A problem set on designing a binder for a RelE/ParE family toxin

An arginine stands out where this target meets its binder: it is the only basic side chain in a patch made largely of alanine, leucine, isoleucine and valine, with a few acidic and polar neighbors. The target is a bacterial type II toxin-antitoxin system toxin of the RelE/ParE family, and the binder is a 94-residue miniprotein.

Target sequence: MPQIIISAKATRDLKNIREYLLQFNAEAAQKAAVTIIEATNQILTHPMIGKPLEDVPEYREIVRPFGSGSYTIRYRVNFDKIIILGIKHSKEKALYTL
Starting binder sequence: DKKLSIKDQNKLIDFMWKLFIKILRGSDEGDNEEVIDSLISDIIDFKEKNPENEKMKKFLDKLIEILKKMKKDGASLTEVFISLRKAFLKFIKQ

The predicted pose of the binder on its target:
């Protein structure tokens, strides 16, 4: 089973997501944590599950539903390592369309 | 009837989020045993600061037990992530 690690950028992304959601309610923050943890586990068990990026095919993204939008997790696969590169809420647009 | 109050849920989620970040950053923080010891220390501190919630205390004791066994078994931080994720998801579902 490959090693999974998180980049400094993705760590900042997680901290920002946590801080943002805790301003509103614990249930949203709990659901986000579950969603991101489950997505991380899916990447760990199926490293090729994400779609390759068009211009950097060794980078992959998976998208998981959350609220009225989704979280996108970008990661890179080296043979025995998976590096979480970034986590973003795709709903920057959905936050505007709500 | 086993649900935590909203306040206690906030505290636990904040704490678990910090634990998972520490695990996933692990190799930058030290060797596996040092990281596991740090996780155990953090859980003990959190448990002492939240002495009134019996359900939360039992969960935190389970995490400490898991971590102590995994340290003894020479577990990787990836294995720690998997095991703590499993325990956390089970706790919040029930």
């Amino acid at each position: 089973m490959p090693q999974i690690i998180i980049s400094a950028k993705a760590t900042r992304d997680l901290k920002n997501i946590r801080e943002y959601l805790l301003q509103f309610n614990a249930e949203a923050a709990q659901k986000a944590a579950v969603t991101i943890i489950e997505a991380t586990n899916q990447i760990l068990t199926h490293p090729m599950i994400g779609k390759p990026l068009e211009d950097v095919p060794e980078y992959r993204e998976i998208v998981r539903p959350f609220g009225s939008g989704s979280y996108t997790i970008r990661y890179r696969v080296n043979f025995d390592k998976i590096i979480i590169l970034g986590i973003k809420h795709s709903k920057e647009k959905a936050l505007y369309t709500l | 009837d086993k649900k935590l109050s909203i306040k206690d849920q906030n505290k636990l989620i904040d704490f678990m989020w910090k634990l998972f970040i520490k695990i996933l950053r692990g190799s930058d923080e030290g060797d596996n045993e040092e990281v596991i010891d740090s996780l155990i220390s953090d859980i003990i501190d959190f448990k002492e600061k939240n002495p009134e919630n019996e359900k939360m205390k039992k969960f935190l004791d389970k995490l400490i037990e898991i971590l102590k066994k995994m340290k003894k078994d020479g577990a990787s931080l990836t294995e720690v992530f998997i095991s703590l994720r499993k325990a956390f998801l089970k706790f919040i579902k029930q």

That arginine is Arg18 of the target. Around it lie helical residues such as Leu14, Ala33 and Ile37, the acidic Glu27 and Glu38, and a strand containing Ile4 and Ile6. Every structure and every outcome here is computed, not measured, so any effect on binding is a prediction. Each round applies one or more mutations to the template, meaning the best design so far. The first template is the starting binder, which has no confidently modelled pose on the target.

Problem: Ile13 lies in helix 1 of the binder. I13R replaces a greasy side chain with a long, positively charged one. How does it fare?

Solution: I13R is inferior by the score, and the template stays. Neither version has a reliable pose, so contacts cannot explain the result. Losing a greasy side chain may be part of the cost.

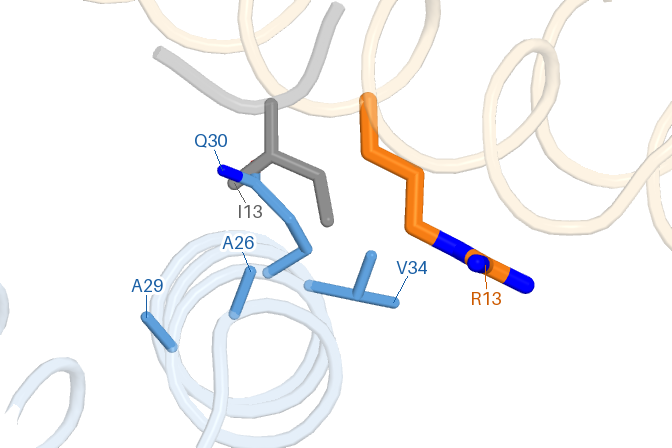
Close-up of I13R, with the old side chain gray, the new one orange, and target residues Ala26, Ala29, Gln30 and Val34 blue. These views use one predicted model apiece and draw its polar contacts as dashes; only those that persist from model to model count as bonds in the text.

Problem: Two mutations arrive together. Q9N shortens a polar side chain in helix 1, and F81L swaps an aromatic ring for a smaller greasy group in helix 4. What does the pair do?

Solution: The pair is predicted to be deleterious, so the template is unchanged. With no dependable pose before or after, the loss cannot be assigned to either mutation. The missing ring at position 81 is one possible cause.

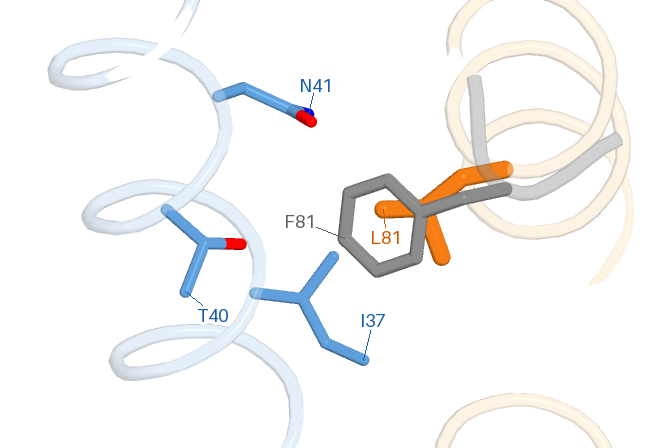
Close-up of F81L, with target residues Ile37, Thr40 and Asn41.

Problem: Leu24 sits further along helix 1. L24Y gives it an aromatic ring bearing a hydroxyl. Is this an improvement?

Solution: By the score, L24Y is inferior, and the template is kept. The interface remains unresolved in both versions, so the contacts offer no reason.

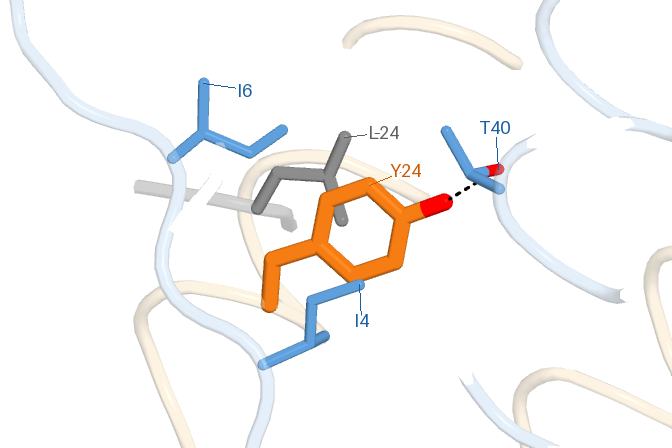
Close-up of L24Y, with target residues Ile4, Ile6 and Thr40.

Problem: D14S removes a negative charge from helix 1, while R25H replaces a strongly basic side chain in the same helix with a weakly basic one. What is the combined effect?

Solution: Together they are predicted to be deleterious, and the template stands. Both weaken a charge, which may matter, but no trustworthy pose shows what either residue was touching.

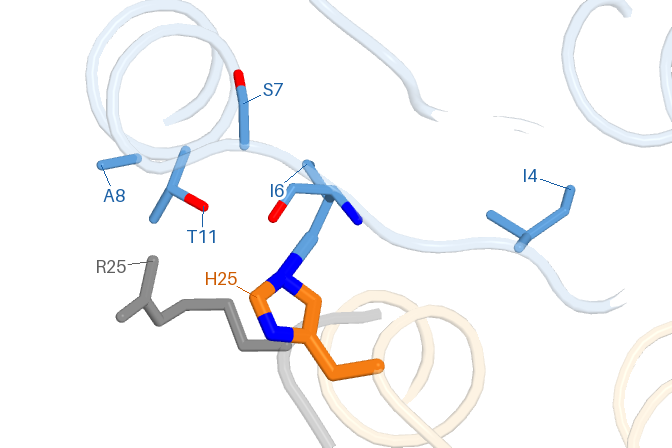
Close-up of R25H, with target residues Ile4, Ile6, Ser7, Ala8 and Thr11.

Problem: N10R and L24R place two new positive charges on helix 1. How does the double mutant compare?

Solution: The double mutant is predicted to be neutral, so the template does not change. The model settles on no confident pose, and nothing in the contacts explains why two such large changes leave the score level.

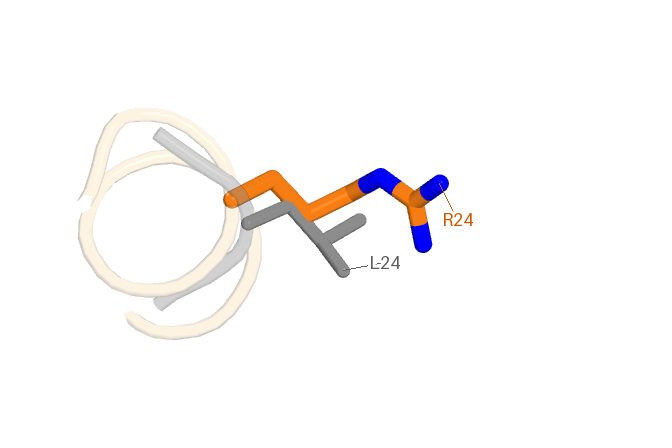
Close-up of L24R, with the old binder laid onto the new pose and no target residue close enough to be drawn.

Problem: I92L, near the end of helix 4, exchanges one greasy side chain for another of equal size. Does it matter?

Solution: I92L scores about level with the template, a neutral prediction, and is not carried forward. Similar size and greasiness probably account for that, although the pose is still too uncertain to check.

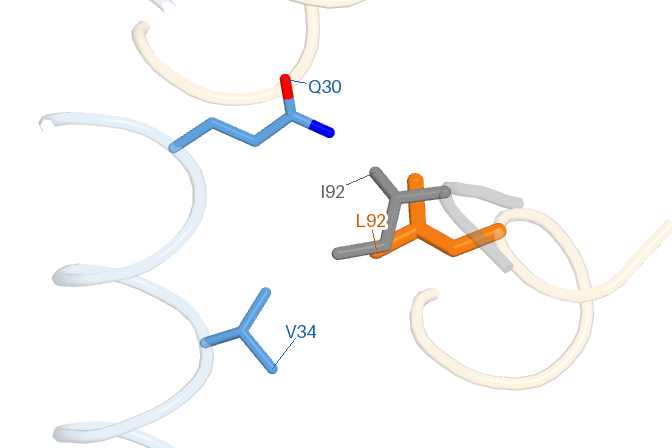
Close-up of I92L, with target residues Gln30 and Val34.

Problem: Thr78 is in helix 4. T78S keeps the hydroxyl but trims away a methyl group. What follows?

Solution: T78S is far superior by the score and becomes the template. A confident pose now appears, in which the binder's Ser78 packs against the target's Met1 and Leu44 and hydrogen-bonds to the backbone of Pro2 and Ile4. The smaller side chain may simply fit better here, but with no earlier pose to compare, that is only an inference.

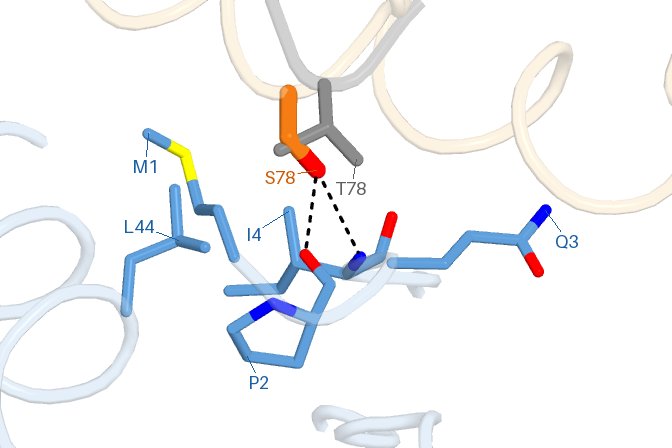
Close-up of T78S, with target residues Met1, Pro2, Gln3, Ile4 and Leu44.

Problem: W17M in helix 1 and F81T in helix 4 each remove an aromatic ring. How does the pair score?

Solution: The pair is predicted to be strongly deleterious, and the template is retained. In the template, Trp17 packs on the target's Leu14, Ile17, Arg18, Ala32, Ala33 and Ile36, while Phe81 covers Ile37, Thr40, Asn41 and Leu44. After the change the confident pose is gone. Losing so much greasy surface at once is a likely cause, but the two shares cannot be separated.

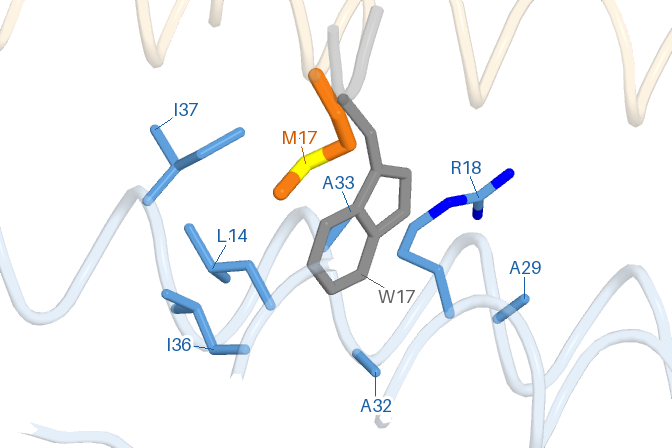
Close-up of W17M, with target residues Leu14, Arg18, Ala29, Ala32, Ala33, Ile36 and Ile37.

Problem: W17L puts a smaller greasy side chain in helix 1, and R85Y trades a positive charge in helix 4 for an aromatic ring. What is the verdict?

Solution: This double mutant is superior by the score and is the new template. Leu17 touches fewer target residues than Trp17 did, namely Arg18, Ala33 and Ile37. Arg85 gives up a salt bridge with Glu38, yet Tyr85 packs on Ile37, Glu38 and Asn41. Elsewhere, the binder's Phe88 and Ile92 gain packing on Val34, and its Lys18 no longer crowds the like-charged Arg18. The gain may come from better greasy packing overall, and neither mutation can claim it alone.

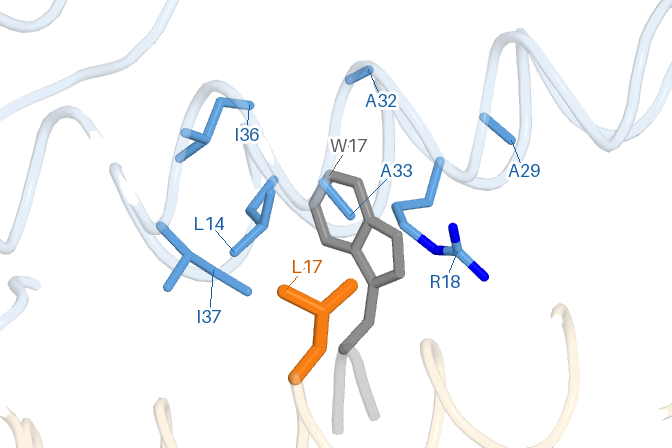
Close-up of W17L, with target residues Leu14, Arg18, Ala29, Ala32, Ala33, Ile36 and Ile37.

Problem: L24I changes only the shape of a greasy side chain in helix 1. Is the swap harmless?

Solution: No; L24I is far inferior by the score, and the template holds. Leu24 packs on the target's Ile4, Ile6 and Thr40 and shares a backbone-to-backbone hydrogen bond with Ile6. Ile24 still packs on Ile4 and Ile6 and adds Ile5, but loses Thr40 and the backbone bond. Since size and greasiness are alike, side-chain shape is the probable culprit.

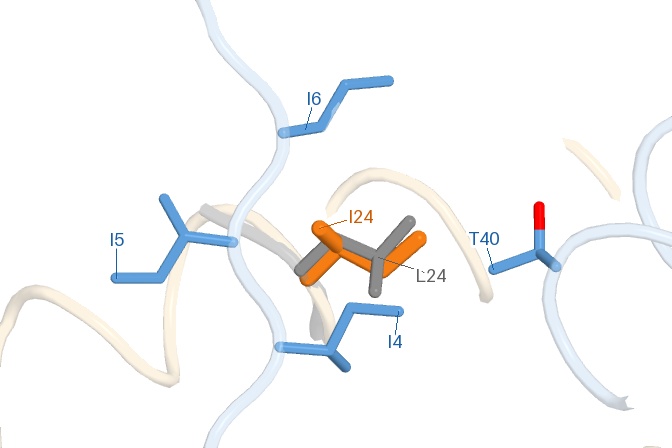
Close-up of L24I, with target residues Ile4, Ile5, Ile6 and Thr40.

Problem: D14E lengthens an acidic side chain in helix 1, and Y85F strips the hydroxyl from a ring in helix 4. How do these two conservative mutations fare together?

Solution: They are predicted to be strongly deleterious, leaving the template in place. Asp14 forms a salt bridge with the target's Arg18, and Tyr85 packs on Ile37, Glu38 and Asn41; neither arrangement survives in a confident pose. The missing hydroxyl may hurt beside polar Glu38 and Asn41, but the longer acid could equally be to blame.

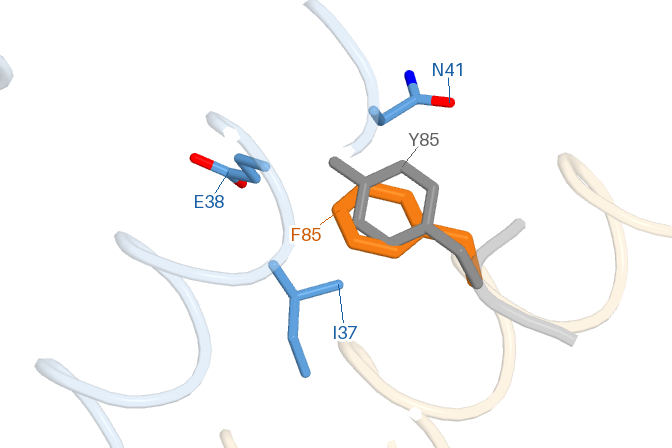
Close-up of Y85F, with target residues Ile37, Glu38 and Asn41.

Problem: In helix 4, S78K introduces a long charged side chain and its neighbor E79L replaces an acid with a greasy group. What happens?

Solution: The pair is inferior by the score, so the template remains. Ser78 packs on Met1 and Leu44 and hydrogen-bonds to the backbone of Pro2. Lys78 keeps Leu44, now also bonding to its backbone, but loses Met1 and Pro2. Position 79 has only a glancing contact with Met1 before and none after. Lysine's bulk may be what displaces the Ser78 contacts, though the pairing leaves this unproven.

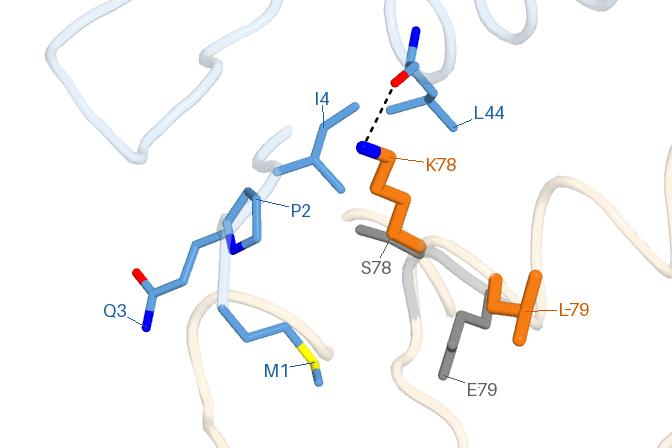
Close-up of S78K and E79L, with target residues Met1, Pro2, Gln3, Ile4 and Leu44.

Problem: F20Y adds one hydroxyl to a ring in helix 1. Better or worse?

Solution: F20Y is predicted to be deleterious, and the template is unaltered. Both side chains pack on the target's Ile37, so the contact itself survives. Placing a polar group near greasy Ile37 is a plausible cost. Small losses also appear in helix 4, where Phe81 leaves Leu44 and Ile82 leaves Thr45.

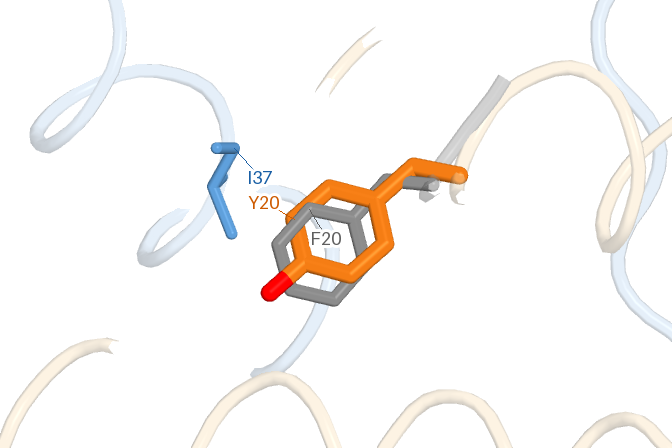
Close-up of F20Y, with target residue Ile37.

Problem: N10S shortens a polar side chain, and R25E reverses a charge, both in helix 1. What does the round show?

Solution: It shows a design far inferior by the score, and the template persists. Asn10 hydrogen-bonds to the target's Arg18, whereas Ser10 only packs on Gln30. Arg25 packs on Ile6, whereas Glu25 just grazes Ile6 and Thr11. Serine may be too short to keep the Arg18 bond, but both sites lose something and cannot be ranked.

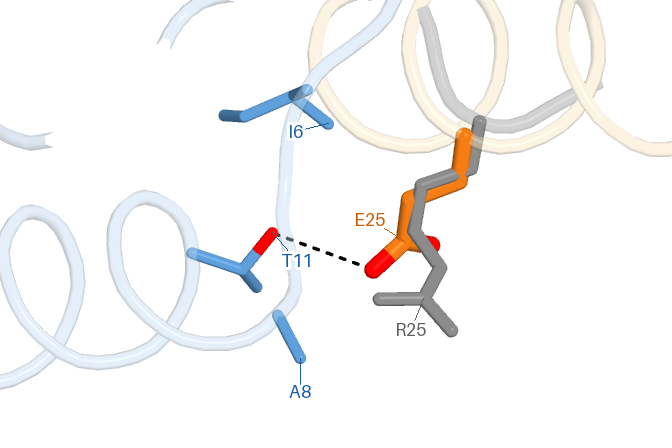
Close-up of R25E, with target residues Ile6, Ala8 and Thr11.

Problem: N10L makes a polar position greasy, and D14E again lengthens the nearby acid in helix 1. What is the result?

Solution: A strongly deleterious effect is predicted, and the template stays put. Leu10 packs on Ala26 and Gln30 but loses Asn10's hydrogen bond to Arg18, as a greasy side chain must. Glu14 keeps the salt bridge with Arg18. That points toward position 10, without proving it.

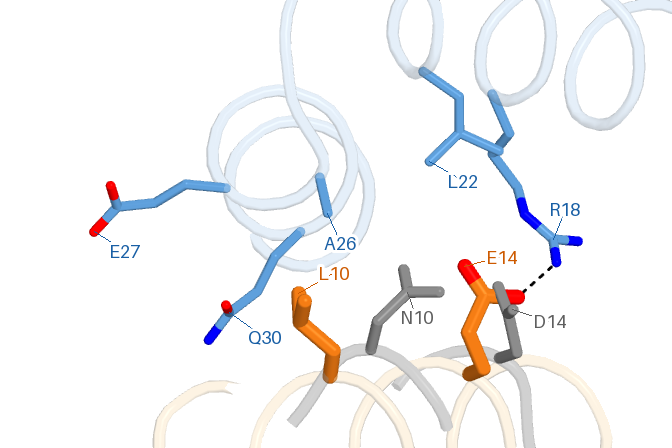
Close-up of N10L and D14E, with target residues Arg18, Leu22, Ala26, Glu27 and Gln30.

Problem: Q9K puts a positive charge near the start of helix 1. Does the score move?

Solution: Hardly: Q9K is predicted to be neutral and is not adopted. Both Gln9 and Lys9 make only slight contact with the target's Gln30, so there is probably little here to gain or lose.

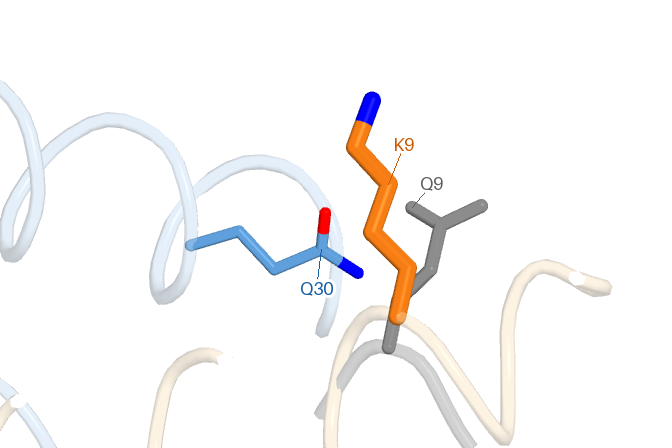
Close-up of Q9K, with target residue Gln30.

Problem: I13V trims a greasy side chain in helix 1, and M70L exchanges one greasy group for another in helix 3. How do they do?

Solution: Together they are superior by the score and become the template. Ile13 packs on Gln30, while Val13 packs on Arg18. Position 70 has no lasting target contact in either version. Nearby, the binder's Ile6 gains packing on Ala26 and Glu27, and Asn10 on Leu22. The smaller valine may let helix 1 settle more closely, but a contribution from M70L is not excluded.

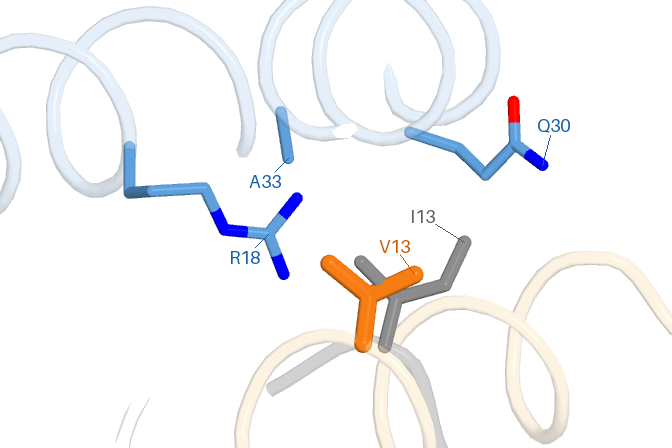
Close-up of I13V, with target residues Arg18, Gln30 and Ala33.

Problem: L24W enlarges a greasy side chain in helix 1, and S27G removes the side chain from a loop residue just beyond. What does the pair do?

Solution: The pair is predicted to be beneficial and is carried forward. Trp24 keeps Leu24's packing on Ile4 and Ile6 and its backbone bond with Ile6, and adds packing on Thr40. Ser27, by contrast, gives up its hydrogen bonds to Gln3 and to the backbone of Ile4, leaving Gly27 with faint contacts to Gln3 and Ile5. Tryptophan's larger surface probably outweighs that loss, though the mutations are not tested apart.

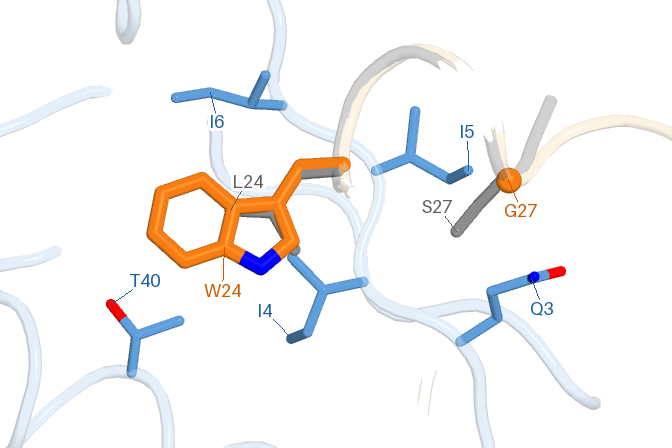
Close-up of L24W and S27G, with target residues Gln3, Ile4, Ile5, Ile6 and Thr40.

The best design overall is this last one, far superior to the starting binder by the score and with a confident predicted interface.

Final binder sequence: DKKLSIKDQNKLVDFMLKLFIKIWRGGDEGDNEEVIDSLISDIIDFKEKNPENEKMKKFLDKLIEILKKLKKDGASLSEVFISLYKAFLKFIKQ

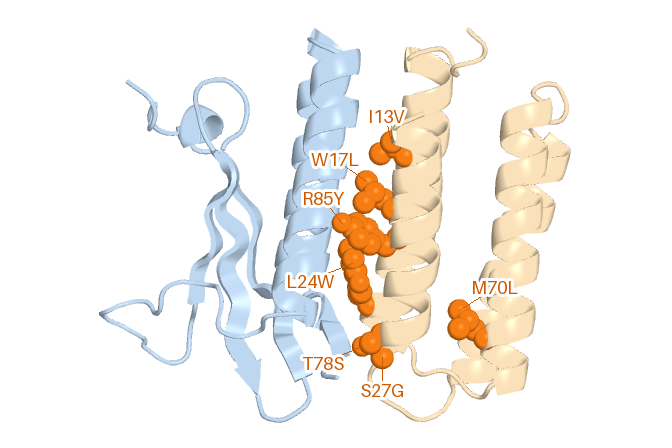
The whole final complex, with the target pale blue, the binder pale orange, and side chains that differ from the start shown as orange spheres.

What does this target want from a binder? The predictions favor two helices that share the work. In helix 1, Asp14 answers the charge of the target's Arg18 and Asn10 hydrogen-bonds to it; changes at either site never help, though they are always tested with partners. Positions 13, 17 and 20 favor greasy side chains, with valine, leucine and phenylalanine in the final design, and a hydroxyl at 20 is unwelcome. Position 24 faces the strand at Ile4 and Ile6, where tryptophan appears in the best design and isoleucine is clearly disfavored.

In helix 4, position 78 favors a small serine beside Met1, Pro2 and Leu44. Phe81 and Tyr85 supply aromatic surface over Ile37 and Asn41, and their tested replacements fare worse, again only in combination. Phe88 covers Val34, and Lys93 pairs with the acidic Glu38, although neither is ever varied. The predictions advise against a long charged side chain at 13, and probably at 78, and against giving up the polar partners of Arg18.